# Changes to a minibinder against antibiotic biosynthesis monooxygenase

The target is antibiotic biosynthesis monooxygenase.

Target sequence: MRAMTVVKFKPKPGMEEEFEALYKSLKREFDGLRRMSLVKSTDGGYFGVGEWDSFDHLVAARQAMQDNLDKFRHTLSSFSEDMGVTDAMSGNVAFRWKFDGAVNGQ

Starting binder: HETKEEIVRRYRRKIRRYLRRMRRKLRRALRGAGGEEARDITSKYLDIIGFDVHLYLGQMQIELDRA

Predicted starting complex, target first:
Amino acid sequence: MRAMTVVKFKPKPGMEEEFEALYKSLKREFDGLRRMSLVKSTDGGYFGVGEWDSFDHLVAARQAMQDNLDKFRHTLSSFSEDMGVTDAMSGNVAFRWKFDGAVNGQ
Amino acid sequence: HETKEEIVRRYRRKIRRYLRRMRRKLRRALRGAGGEEARDITSKYLDIIGFDVHLYLGQMQIELDRA
């Protein structure tokens, strides 16, 4: 069963380019990591999306993901008085639909 | 074999135990810290705890789906 993470980030004003550069430079060689994207949110922040072969692979990557966060934590704002610099969720994929792209040369 | 209710209770206990452990760690880490340093330490622990709770919940979900 596939698993996914979604992590929201809010870079400090004026640090967006540094944040992106640091995020792009991260080690991404985790067992079971299938896809990883950083998305500019239409609400002005960012969210990172990871897709994993299983939830166990995500669990095994826990420490390395926290170590990676520490490398760019200084570029981020807290989400509230009661949160740190991330707003994260994880879950098991209930359903996955795989669509072919447009078929060229039909 | 466990019922869904038994699984939920077991994970509630795991999470409560984890949170007690992390509260103790945070208190120790905050000893002698003030101002900006205390805020930075607390922020880091909140990020760690938030992520870890979701890991417990995801593991519980797997077991619930199998029950």

All structures and effects on binding here are computed predictions, not measurements.

## 1. L46N+G58W+I62Y

On the binder's second helix, L46 touches target D82 and M83, G58 hydrogen-bonds through its backbone to target N92, and I62 meets target F55 and N92. Introducing these changes gives far looser predicted binding. No reliable complex emerges, possibly because the new rings crowd the target.

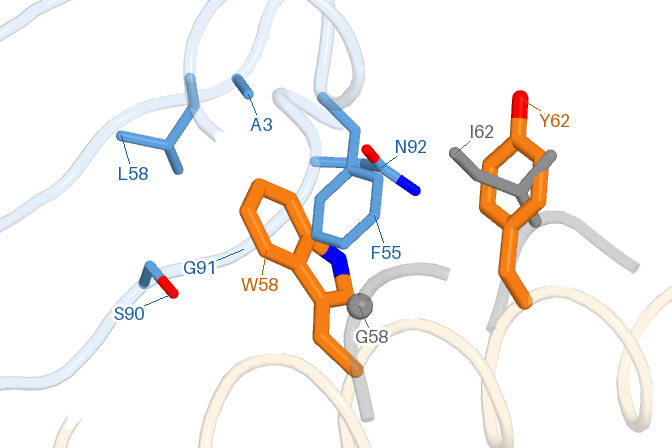
G58W and I62Y near target F55, S90 and N92, with old side chains gray, new ones orange and target residues blue. Only one of the repeated predictions is pictured each time, with dashes for its possible hydrogen bonds; a bond that most other predictions lack is treated as absent in the text.

## 2. K44Q+H54Y+G58I

K44 forms a salt bridge with target D70, H54 hydrogen-bonds to the target's A88 backbone, and G58 bonds to target N92. Predicted binding after these changes is greatly reduced. The placement is uncertain; lost charge and added bulk are both plausible causes.

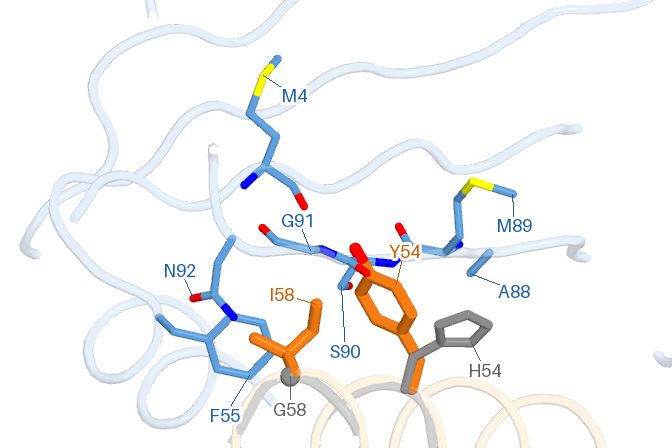
H54Y and G58I, overlaid on the earlier pose, near target A88, M89 and N92.

## 3. D47S+F51V+D52N

D47 pairs with target R73 and hydrogen-bonds to the target loop at V85 and T86. F51 rests against target R62 and M65, and D52 pairs with that same arginine. The substitutions sharply reduce predicted affinity, leaving no dependable pose. Removing acids and a large nonpolar side chain together probably strips away too much.

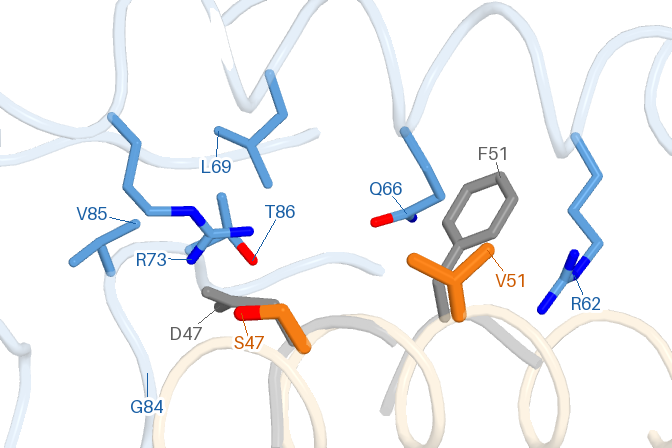
D47S and F51V, overlaid on the earlier pose, near target R62, R73 and T86.

## 4. S43I+K44R

S43 only grazes target R73, S78, G84 and V85, while K44 pairs with target D70 and lies along R73. Swap these in and the design is predicted to be a stronger binder, becoming the best design so far.

I43 settles against target G84. R44 keeps the salt bridge and lies more closely against D70, despite the like charge of R73 nearby. Elsewhere, binder I48 reaches target Q66, F51 and H54 rest on target A88, and G58 loses its hydrogen bond. A snugger fit may explain the gain, though neither change is tested alone.

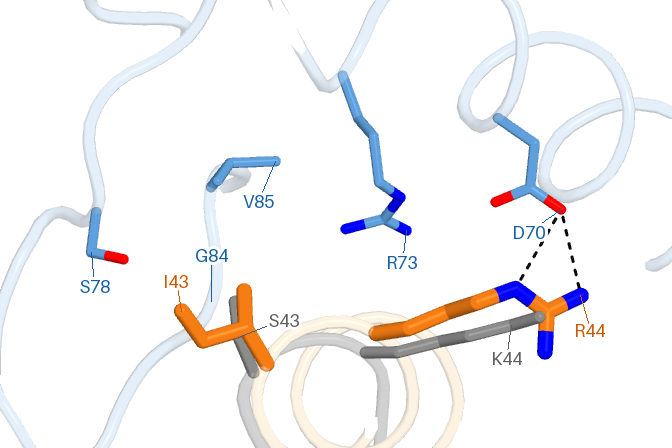
S43I and K44R near target D70, R73 and G84.

## 5. D47L+G58L

D47 links target R73 to the V85–T86 backbone, and G58 now just brushes target F55. As a variant of the best design so far, this mutant is predicted to be a much weaker binder. It has no credible pose. Leucine's side chain can make neither a salt bridge nor hydrogen bonds, and it may also be too large at position 58.

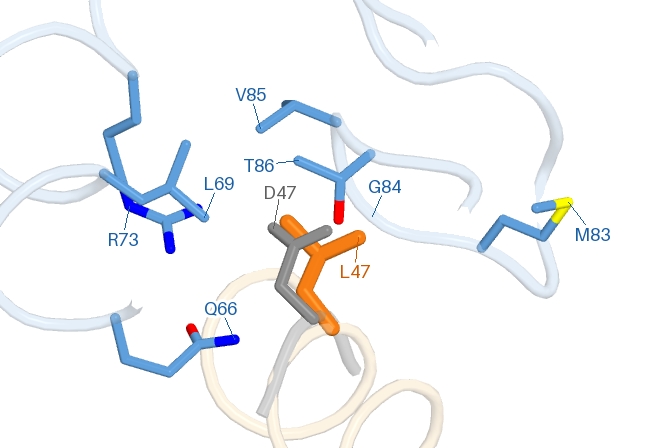
D47L, overlaid on the earlier pose, near target R73, V85 and T86.

## 6. I43E+L46R+Y56L

I43 touches target G84, L46 touches target M83, and Y56, also on the second helix, has no lasting target contact. With these changes, we see tighter predicted binding, and this mutant becomes the best design so far.

E43 forms a salt bridge with target R73 and lies against G84 and V85, while binder R44 no longer sits close to R73's charge. R46 hydrogen-bonds to the target's E81 backbone and rests along D82 and M83. L56 makes no steady contact either. Charge matching is a likely reason, with an acid beside the target's arginine and a base beside its acidic loop.

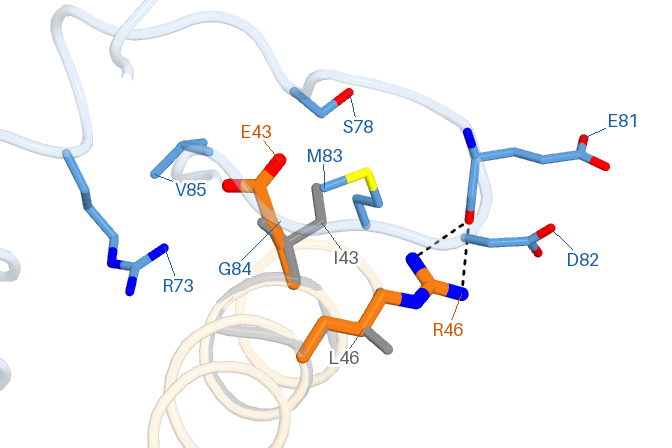
I43E and L46R near target R73, E81, D82 and M83.

## 7. R44E+D52N+G58R

R44 and D52 form salt bridges with target D70 and R62 respectively, and G58 skims target F55. Modelled binding after these changes drops steeply, with no trustworthy pose. E44 would face a like charge and N52 is neutral, so both bridges are presumably lost.

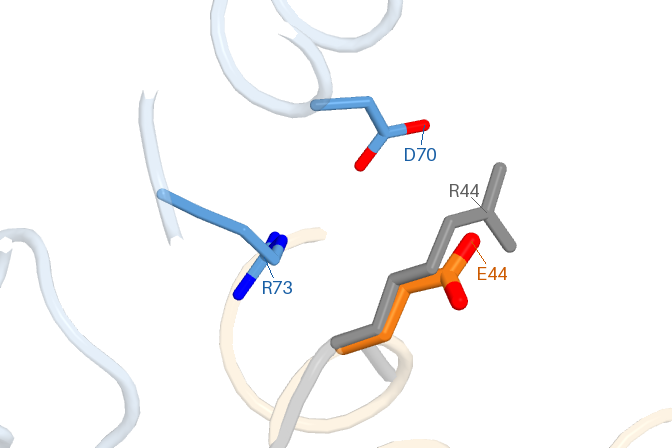
R44E, overlaid on the earlier pose, near target D70 and R73.

## 8. D47E+I48T+I62M

D47 holds the target's V85–T86 loop, I48 touches target Q66, and I62 meets target F55 and N92. These substitutions greatly lower predicted affinity, and the binder's position is unresolved. Glutamate keeps the charge but may be too long for aspartate's hydrogen bonds; the other changes could also contribute.

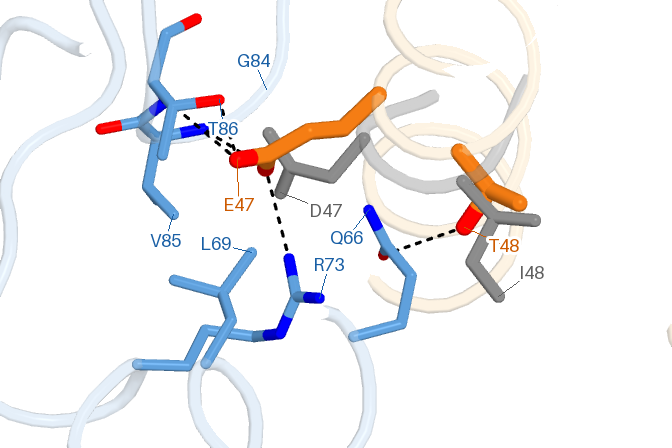
D47E and I48T near target Q66, R73, V85 and T86.

## 9. L55K+Q59K

L55 nestles among F55, L58, V59 and R62 on a target helix, and Q59 covers target F55 and V59. Swap in the lysines and the binder ends up far weaker in the prediction. No convincing complex forms, probably because positive charges suit this largely hydrophobic patch beside an arginine poorly.

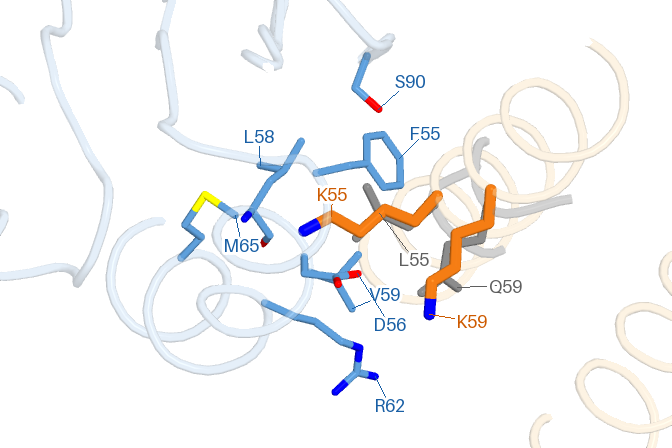
L55K and Q59K near target F55, L58, V59 and R62.

## 10. R44K+R46K+H54S

R44 pairs with target D70, R46 bonds to the target's E81 backbone, and H54 lies along target strand residues A88–S90, hydrogen-bonding to S90. This mutant is a weaker predicted binder than the best design so far.

K46 keeps the backbone bond, but K44 loses the salt bridge and S54 scarcely reaches the strand. The shorter side chains at 44 and 54 are the likelier causes.

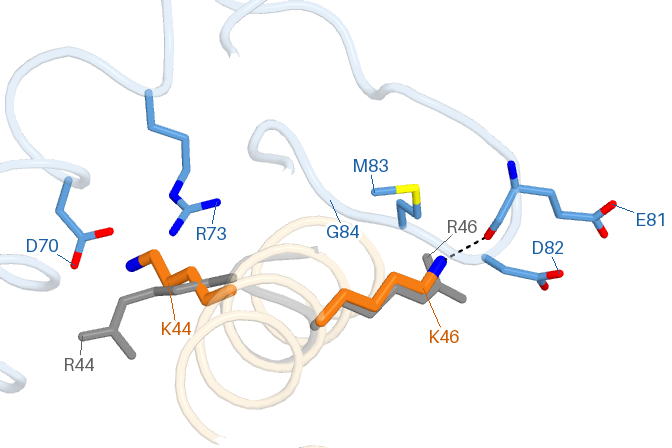
R44K and R46K near target D70, R73, E81 and M83.

## 11. K25E+R44K+G50S

R44 contacts target D70 and R73. K25, on the first helix, and G50, on the second, have no steady target contact. Introducing these changes loosens predicted binding.

E25 and S50 gain no lasting contacts. K44 retains the D70 salt bridge but fits less closely against that residue, and binder E43 loses its bridge to target R73. Arginine may support this cluster of charges better, although the other changes could act indirectly.

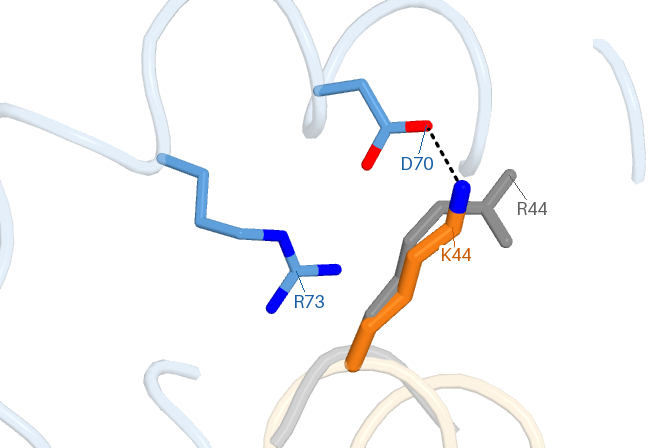
R44K near target D70 and R73.

## 12. R44K+Q59M+I62M

R44 pairs with target D70, while Q59 and I62 both lean on target F55. Predicted binding after these changes is much reduced.

The new residues keep much the same partners, but binder F51 and H54 lose touch with target A88, and H54 loses its bond to S90. This suggests a shift away from the strand, though the contacts do not fully explain so large a drop.

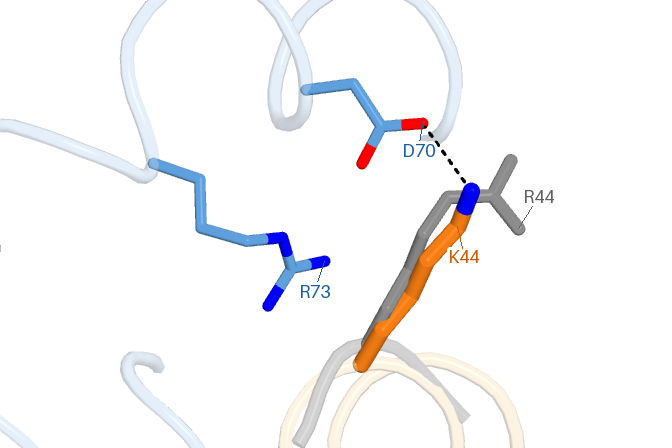
R44K beside target D70 and R73.

## 13. E43Q+D47E

E43 and D47 both form salt bridges with target R73. The substitutions cut predicted affinity severely, and no reliable pose remains. One acid is neutralized and the other lengthened, which suggests that charge, reach or both matter here.

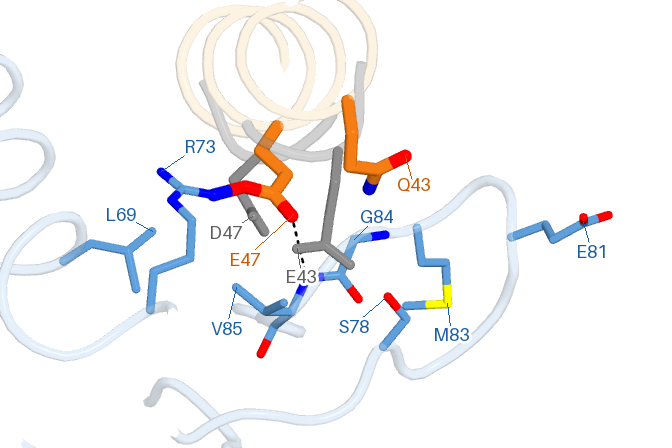
E43Q and D47E near target R73, G84 and V85.

## 14. L55F+I62N

L55 sits in the target's hydrophobic patch, and I62 touches target F55 and N92. Swap these in and the binder is expected to be far weaker.

N62 gains a hydrogen bond to target N92, but neither new residue contacts target F55. Binder F51 moves from target R62 and M65 toward V7 and T86, and E43 loses its salt bridge. The larger ring may displace the helix, while asparagine gives up nonpolar contact.

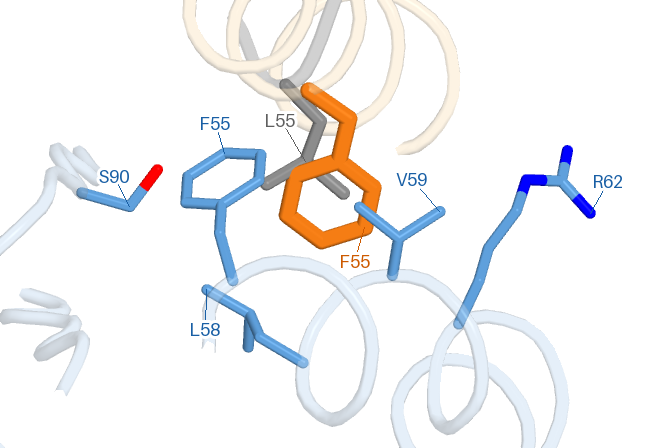
L55F near target F55, L58, V59 and R62.

## 15. I48H+L55W+I62Y

I48 touches target Q66, while L55 and I62 both contact target F55. Relative to the best design so far, this mutant is predicted to bind far more weakly. It cannot be placed reliably, perhaps because the rings overfill spaces suited to aliphatic side chains.

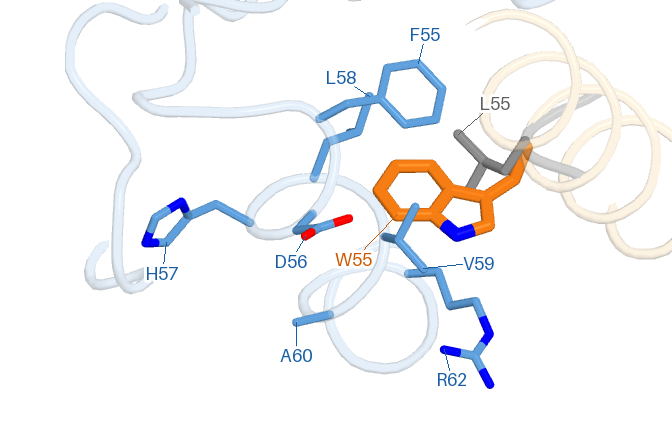
L55W, overlaid on the earlier pose, near target F55, L58, V59 and R62.

## 16. R44Q+D47P+D52H

R44, D47 and D52 form salt bridges with target D70, R73 and R62 respectively. With these changes, we see much looser predicted binding and no dependable complex. Those charge pairs are probably lost, and proline may also distort the helix.

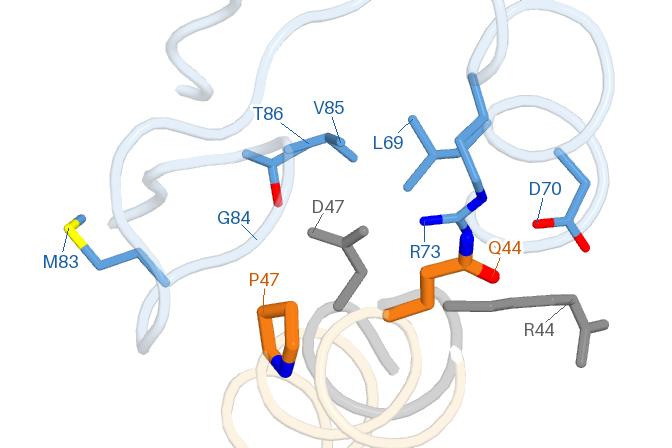
R44Q and D47P near target D70, R73, V85 and T86.

## What the predictions favor

The best design overall is mutant 6, which carries S43E+K44R+L46R+Y56L relative to the start. It is predicted to bind far better than the starting binder, with a confidently modelled interface.

Final binder: HETKEEIVRRYRRKIRRYLRRMRRKLRRALRGAGGEEARDITERYRDIIGFDVHLLLGQMQIELDRA

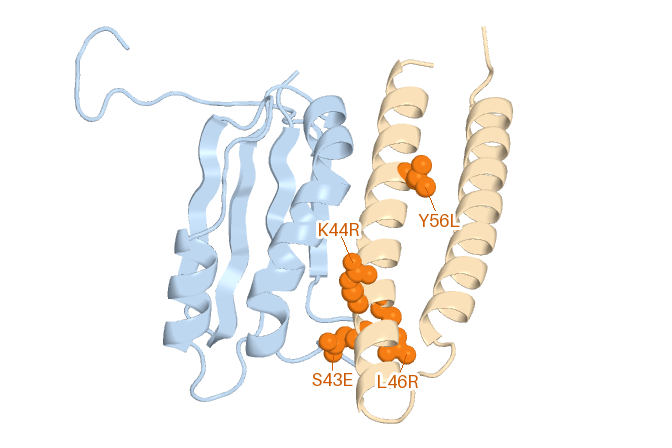
The final complex, with the target pale blue, the binder pale orange and side chains that differ from the start as orange spheres.

The binder's second helix carries the interface. Because every mutant combines changes, preferences at single positions are inferences.

At one end, the predictions favor matched charges: E43 and D47 against target R73, R44 against target D70, and R46 along the target's E81–M83 loop. Aspartate at 47 also bonds to the V85–T86 backbone, and every mutant replacing it fares far worse, even with glutamate.

Further along, they favor I48 against target Q66, aromatic F51 against target R62, M65 and A88, acidic D52 paired with R62, and H54 reaching target S90. The patch around target F55 suits aliphatic L55 and I62, with uncharged Q59 alongside.

The predictions argue against breaking salt bridges, lysine in place of R44, charge or aromatic bulk at 55, and large side chains in place of G58.